# Side-chain requirements of a minibinder for a Bacillaceae DUF3168 protein

An exposed β-strand beside a helix poses a mixed chemical problem: a binder must satisfy backbone hydrogen bonds, cover aliphatic and aromatic side chains, and accommodate nearby charges of both signs. The target, a DUF3168 domain-containing protein from Bacillaceae, presented such a site.

Target sequence: MTKLYDAQQAVFRCLKADNELRNSVTGVYDYVPDSTEFPYIVLGRVYSTPAPKTKTSEGETIEVTLDVWSTYKGKKETSDIVNLIKSALLSEEFEIDEADVIDQEIKSIEILEEDNELFHGTVVFEIILDME

Starting minibinder: SMEAFLEEIAENYRAFEVIRDPDTGHLLLIVEARIAGETMGWLYPEGSPEFRILLAKLEERAQ

The predicted pose of the binder on its target:
Amino acid sequence: MTKLYDAQQAVFRCLKADNELRNSVTGVYDYVPDSTEFPYIVLGRVYSTPAPKTKTSEGETIEVTLDVWSTYKGKKETSDIVNLIKSALLSEEFEIDEADVIDQEIKSIEILEEDNELFHGTVVFEIILDME
Amino acid sequence: SMEAFLEEIAENYRAFEVIRDPDTGHLLLIVEARIAGETMGWLYPEGSPEFRILLAKLEERAQ
Repeated sequence: MTKLYDAQQAVFRCLKADNELRNSVTGVYDYVPDSTEFPYIVLGRVYSTPAPKTKTSEGETIEVTLDVWSTYKGKKETSDIVNLIKSALLSEEFEIDEADVIDQEIKSIEILEEDNELFHGTVVFEIILDME
Repeated sequence: SMEAFLEEIAENYRAFEVIRDPDTGHLLLIVEARIAGETMGWLYPEGSPEFRILLAKLEERAQ
């Protein structure tokens, strides 16, 4: 069975425990509750594909998307939170039960203004696992 | 579309389970499916629209 749960749990706990993020967002969510106040972080897509296909499919590439939402006028607050997410994830030595973490990286960062001065940051984070 | 994508997952699923996440208190749907020759996985929390739609499709097919 896939390690998606373990990976989501590890990322969620990493972000929830980070002191700078705790002071910068109203919460970290897997699904946004009604009436949640800005700014906040929500886990978006969490999915897996086979690890690099040069051998049998013994490993897993897990992708976790983290979405930041903010109404601060301008990109500063969103950018600051995205950078805090990046720092928290890259400083964490992820341990996944019954798997070896081969690699972890930030795949992409994007910050966009949506309608009505709503700002959206997206961080795509990847963990590559070997299941032996 | 979201529903067409979830139908493709359900048509090709290999395994699924529902577990409770102690950190959020939400149920999580975890699905593995073979899509275009690759084994892929997805995780959907209880609060998401994908959770209910996909779980219903999977339970129907598992019978």

In the starting model, the binder's third strand paired with target V46 and S48. Its first two strands covered target Y5, and the loop between them reached target F12, R13 and D30.

All structures and effects were computed, not measured, with each effect obtained by comparing predicted interfaces. Each mutant was built from and compared with the best design so far, called the template. Residues belong to the binder unless marked as the target's.

## The paired strand and the first interstrand loop

G41T replaced a third-strand glycine whose backbone hydrogen-bonded to target S48. The mutant was predicted to bind far worse. No reliable binding mode emerged, possibly because a β-branched side chain did not fit where the backbones met.

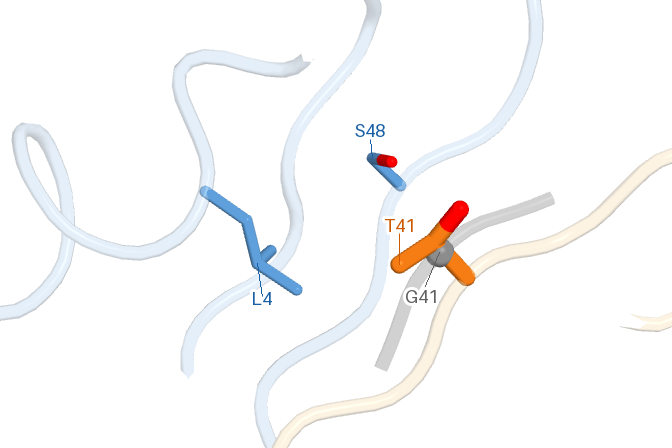
G41T beside target L4 and S48, with the old side chain in gray, the new one in orange and target residues in blue. In every panel, a dashed line is a polar contact in that particular model; the description keeps to bonds found in a majority of the models.

M40K altered the preceding residue, which lay against target T49. This substitution was expected to enhance affinity and entered the template. The lysine rested on target Y47, where its methylene groups could plausibly cover the ring while its charge stayed solvated.

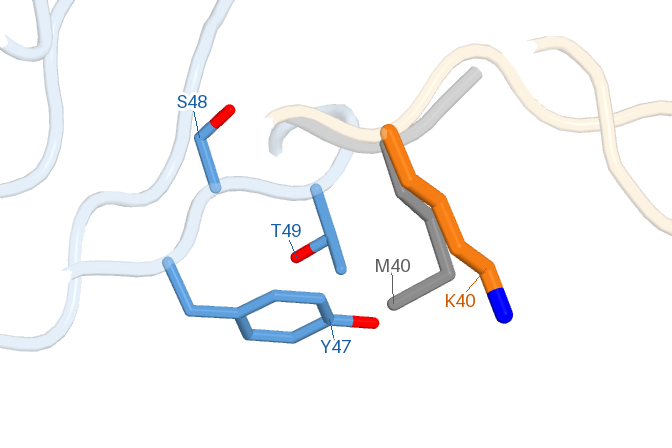
M40K with target Y47, S48 and T49.

D23E lengthened a loop aspartate that touched target F12 and formed a salt bridge with target R13. Predicted affinity fell sharply. The salt bridge survived, but the contact with target F12 was lost and I30 left target Y5, suggesting that the extra methylene disturbed the fit.

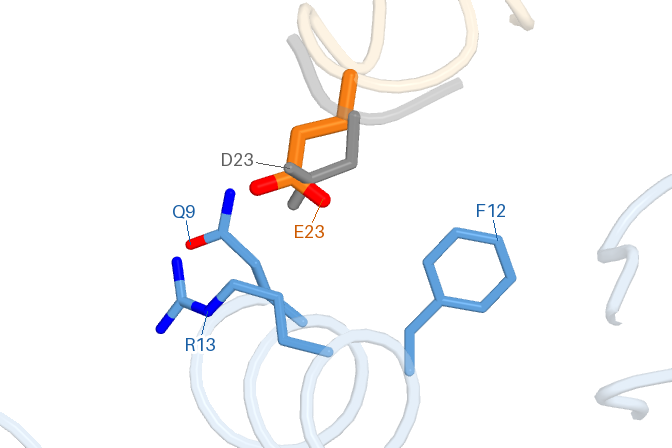
D23E with target Q9, F12 and R13.

G41S placed a small polar side chain on the residue paired with target S48. The model indicated worse binding. Serine kept the backbone pairing and touched target L4, but lost the additional hydrogen bond to target S48. Together with G41T, this implied little room for a side chain.

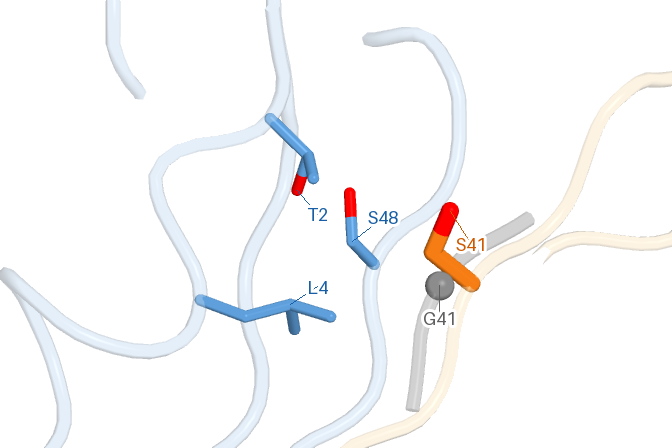
G41S with target T2, L4 and S48.

## The face of the binder's sheet and its rim

In the second strand, E32W replaced a glutamate that touched target M1 and T2 and hydrogen-bonded to the latter's backbone. It was expected to reduce affinity greatly. The binder could not be placed with confidence, perhaps because the rigid indole suited this edge less than a flexible polar chain did.

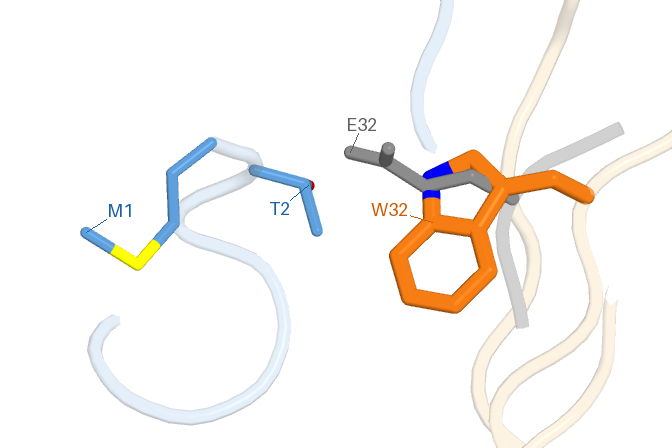
E32W near target M1 and T2.

L43M changed a third-strand leucine that nestled against target L4, Q8 and V46 and paired with the backbone of the last. Much weaker binding was predicted. Methionine retained these contacts and added target Y5, while I30 lost its contact with that ring. Side-chain shape therefore seemed to matter more than reach.

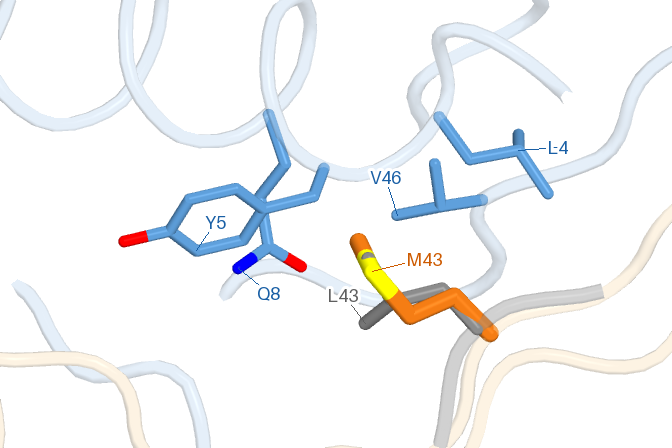
L43M among target L4, Y5, Q8 and V46.

H26Y exchanged a second-strand histidine that lay against target D30 and hydrogen-bonded to it. The result was a large loss of predicted affinity. Tyrosine met target Y31 instead, while D21 lost its packing with target Y5 and D23 with target R13. The larger ring probably could not reproduce histidine's hydrogen-bond geometry.

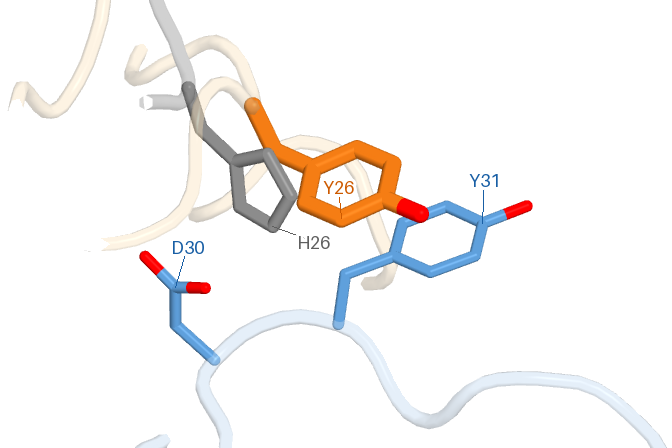
H26Y with target D30 and Y31.

D23N+E32R replaced two acids, the first contacting target F12 and R13 and the second target M1 and T2. Predicted binding was essentially unchanged, and the template was retained. N23 hydrogen-bonded to target Q9, R32 found no lasting partner, and D21 gained hydrogen bonds to target Y5 and Q9. These bonds may have offset the lost salt bridge, although the substitutions' separate effects were unresolved.

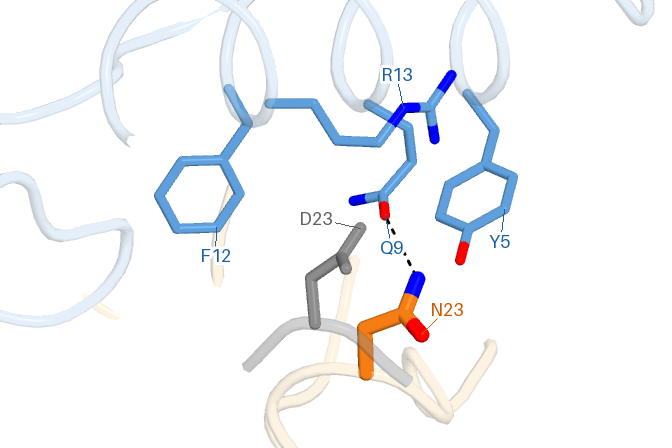
D23N, from D23N+E32R, with target Y5, Q9, F12 and R13.

P45K introduced a positive charge at a third-strand proline resting on target D30. This mutant was expected to bind much worse, and it gave no dependable model of the complex. Proline's compact ring or backbone restraint may have been worth more than a possible charge pair.

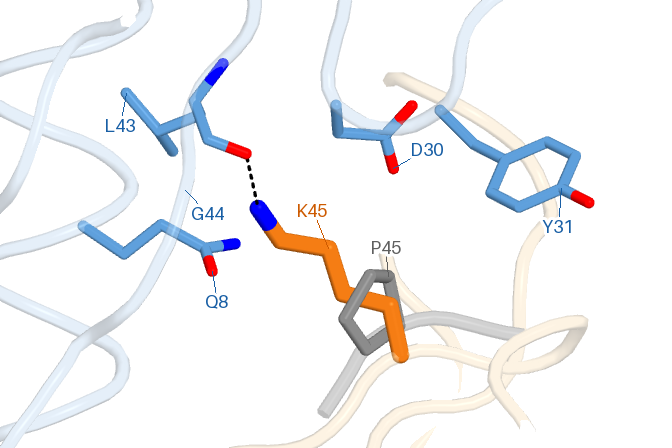
P45K with target Q8, D30, Y31, L43 and G44.

I30V shortened a second-strand residue that touched target Y5. It left expected affinity about the same and was not carried forward. Valine contacted target L4, while binder L43 picked up target Y5, apparently preserving the hydrophobic cover.

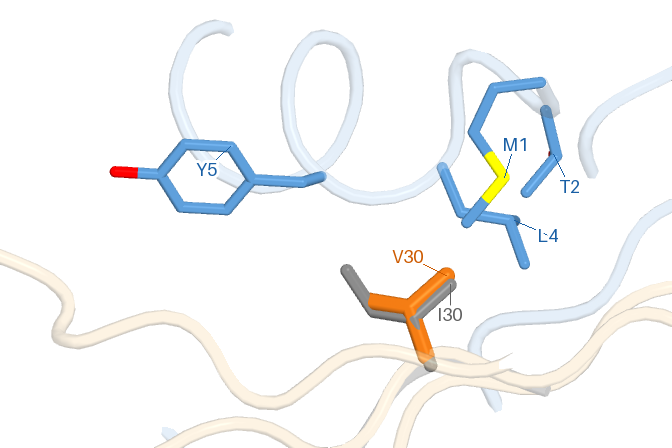
I30V with target M1, T2, L4 and Y5.

## Third-strand side chains and the loop facing the target helix

K40I+P45I placed isoleucines at positions that contacted target Y47 and D30, respectively. The pair was predicted to reduce affinity markedly. I40 lay on target T49, I45 touched target D30 and L43, and D23 lost its packing against target F12 and R13. Either substitution, or both, could have been responsible.

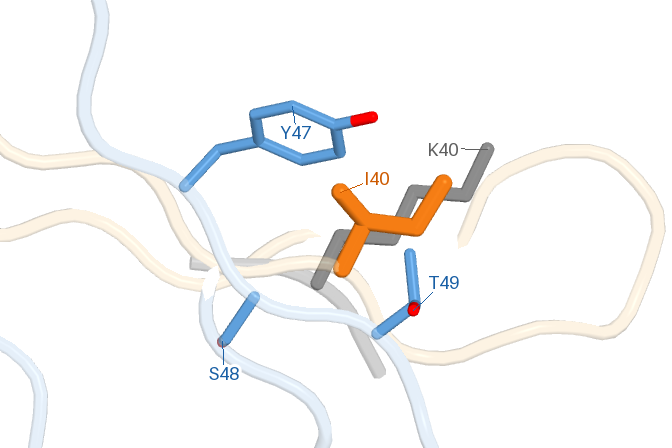
K40I, from K40I+P45I, with target Y47, S48 and T49.

D23K reversed the charge of the residue that touched target F12 and paired with target R13. Binding was predicted to worsen. Lysine sat near the arginine, making repulsion a likely contributor, while D21 gained hydrogen bonds to target Y5 and Q9. Charge alone did not explain this position, since glutamate had incurred the larger penalty.

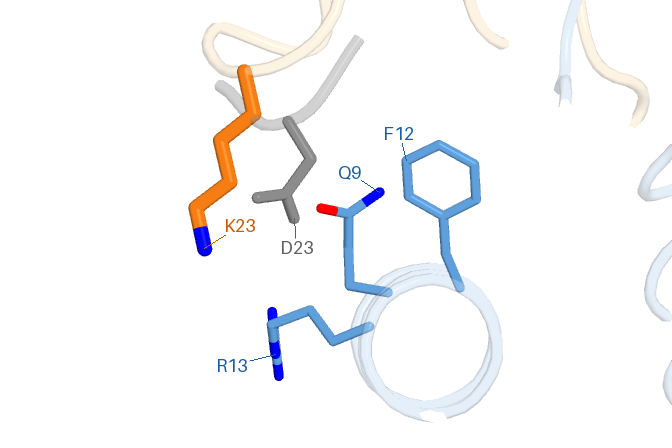
D23K with target Q9, F12 and R13.

K40F put an aromatic ring in place of the lysine lying on target Y47. Modelled affinity dropped steeply. Phenylalanine contacted target T49, as methionine and isoleucine had, suggesting that hydrophobicity was not enough to engage the tyrosine.

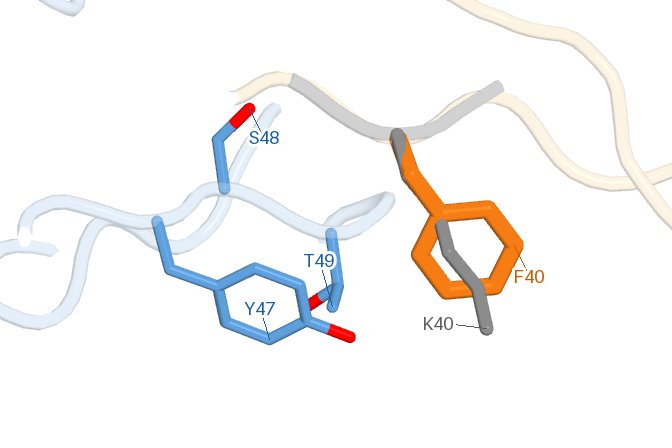
K40F with target Y47, S48 and T49.

L43I moved the branch point of the leucine seated against target L4, Q8 and V46. The isomer was expected to bind far worse. It touched target L4, Y5 and Q8, but lost both packing and backbone pairing with target V46. Branching close to the backbone probably interfered with the fit, again pointing to a requirement for leucine's shape.

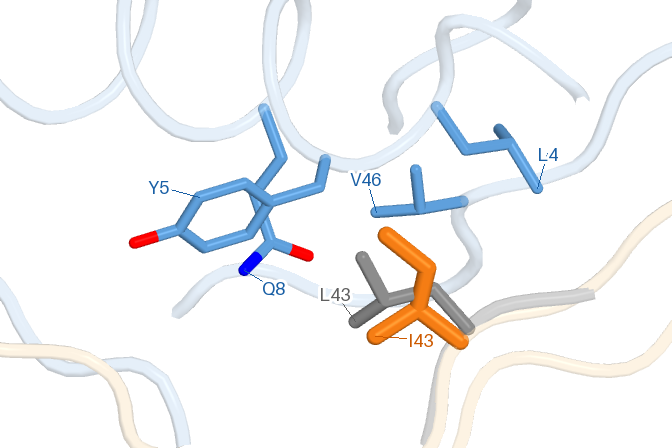
L43I among target L4, Y5, Q8 and V46.

K40G removed the side chain that covered target Y47. A large reduction in affinity was predicted. Glycine only grazed target S48, and E38 lost contact with target P50. Lost packing and a more flexible strand may both have contributed.

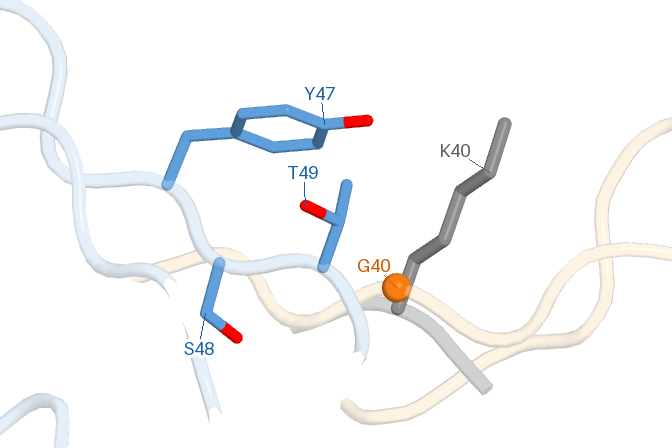
K40G with target Y47, S48 and T49.

## The second helix and the interface periphery

R61A truncated an arginine in the binder's second helix that had no persistent target contact. The mutant was predicted to bind better and became the template, now carrying M40K+R61A. Alanine likewise made no stable contact. Elsewhere, D21 gained a hydrogen bond to target Y5, H26 reached target Y31, and D23 traded packing on target F12 and R13 for a hydrogen bond to target Q9. These shifts did not explain the gain, because they had also accompanied G41S.

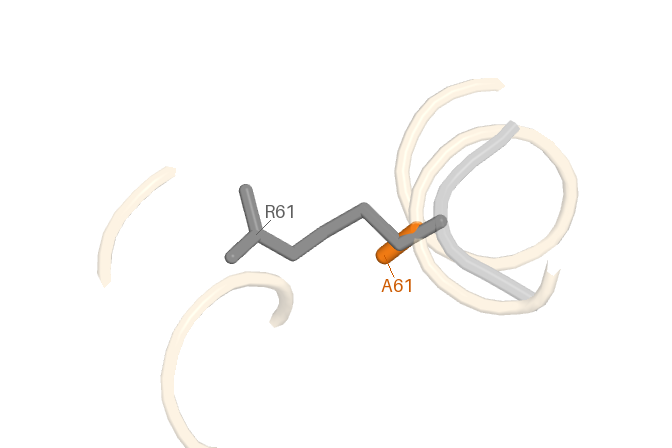
R61A, with the old binder superimposed on the new pose and no target residue near enough to be drawn.

E46R reversed a charge in the loop after the third strand, where glutamate touched target Y31. It was expected to reduce affinity. Arginine touched the same tyrosine, so the contacts offered no explanation.

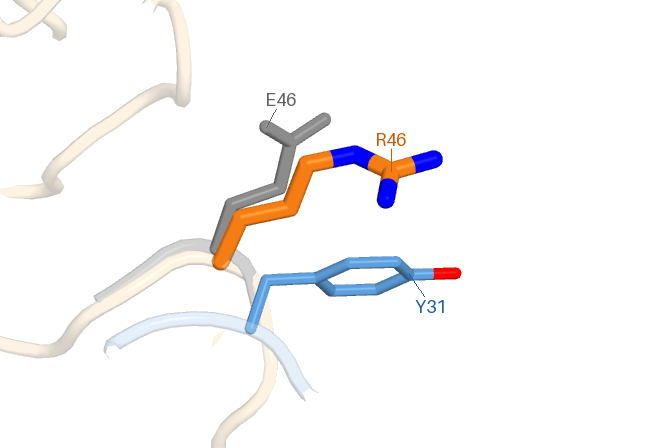
E46R beside target Y31.

P22E+S48L changed two loop residues: a proline that only brushed target Y5 and a serine without a consistent target partner. The combination was expected to enhance affinity, and both substitutions were kept. E22 formed a salt bridge with target R13, a hydrogen bond to target Q9 and another, through its backbone, to target Y5. L48 settled against target G44 and R45. D23 returned from target Q9 to target F12 and R13, while D21 lost its hydrogen bond to target Y5 and P45 left target D30. The new polar network, the added nonpolar contact or both may have produced the gain.

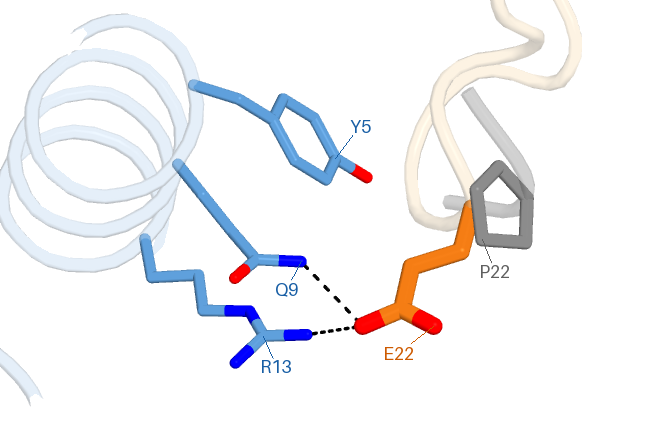
P22E, from P22E+S48L, with target Y5, Q9 and R13.

Y44D substituted an acid for the third-strand tyrosine lying against target R45. Predicted binding was far worse, and no trustworthy arrangement of the complex was obtained. A short carboxylate presumably could not replace the ring's broad surface, and aspartate also tends to favor strands less than tyrosine does.

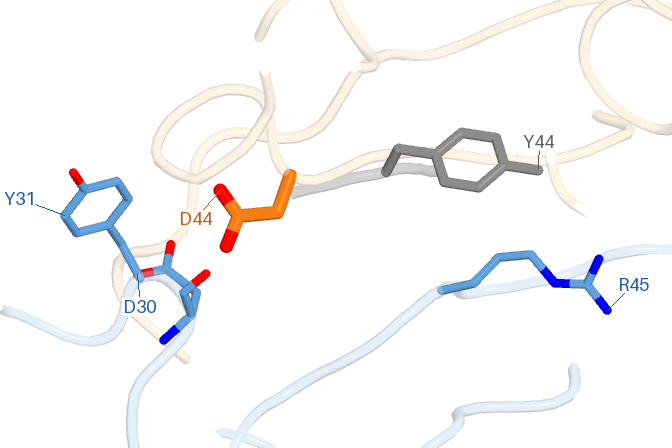
Y44D, superimposed on the earlier design's pose, with target D30, Y31 and R45.

## The interface as a whole

The best design was M40K+R61A+P22E+S48L. It was predicted to bind far better than the starting minibinder, with a confidently modelled interface.

Final sequence: SMEAFLEEIAENYRAFEVIRDEDTGHLLLIVEARIAGETKGWLYPEGLPEFRILLAKLEEAAQ

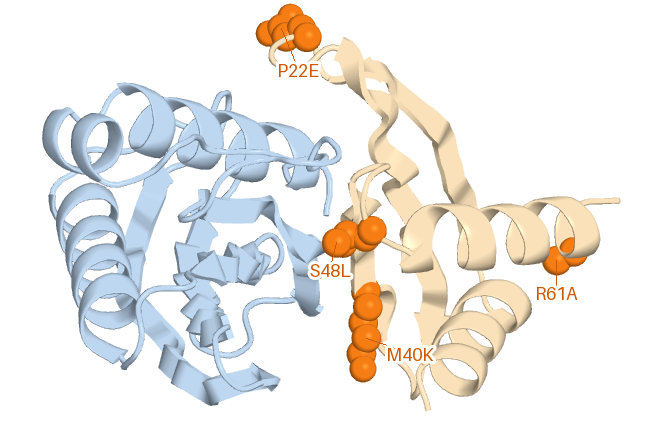
The final complex, with the target in pale blue, the binder in pale orange and side chains differing from the start as orange spheres.

The predictions favored a closely fitted third strand, with glycine at 41 pairing with target S48 and leucine at 43 pairing with target V46 while packing against the target helix. Around these anchors they preferred lysine at 40 on target Y47, tyrosine at 44 on target R45, and proline at 45. Histidine at 26 suited target D30, and aliphatic residues at 19 and 28 covered target Y5.

In the loops, the favored design presented glutamate at 22 and aspartate at 23 to target R13, and leucine at 48 to target G44 and R45, although positions 22 and 48 were tested only together. Alanine at 61 helped for unclear reasons, while valine at 30 and the D23N+E32R pair were tolerated.

The predictions argued against adding a side chain at 41, reshaping the leucine at 43, or placing hydrophobic residues or glycine at 40. They also disfavored larger aromatics at 26 and 32, longer charged residues at 23, and arginine at 46. Aspartate at 44 and lysine at 45 fared poorly despite opposite charges nearby on the target, suggesting that fit along the paired strand took priority over charge matching.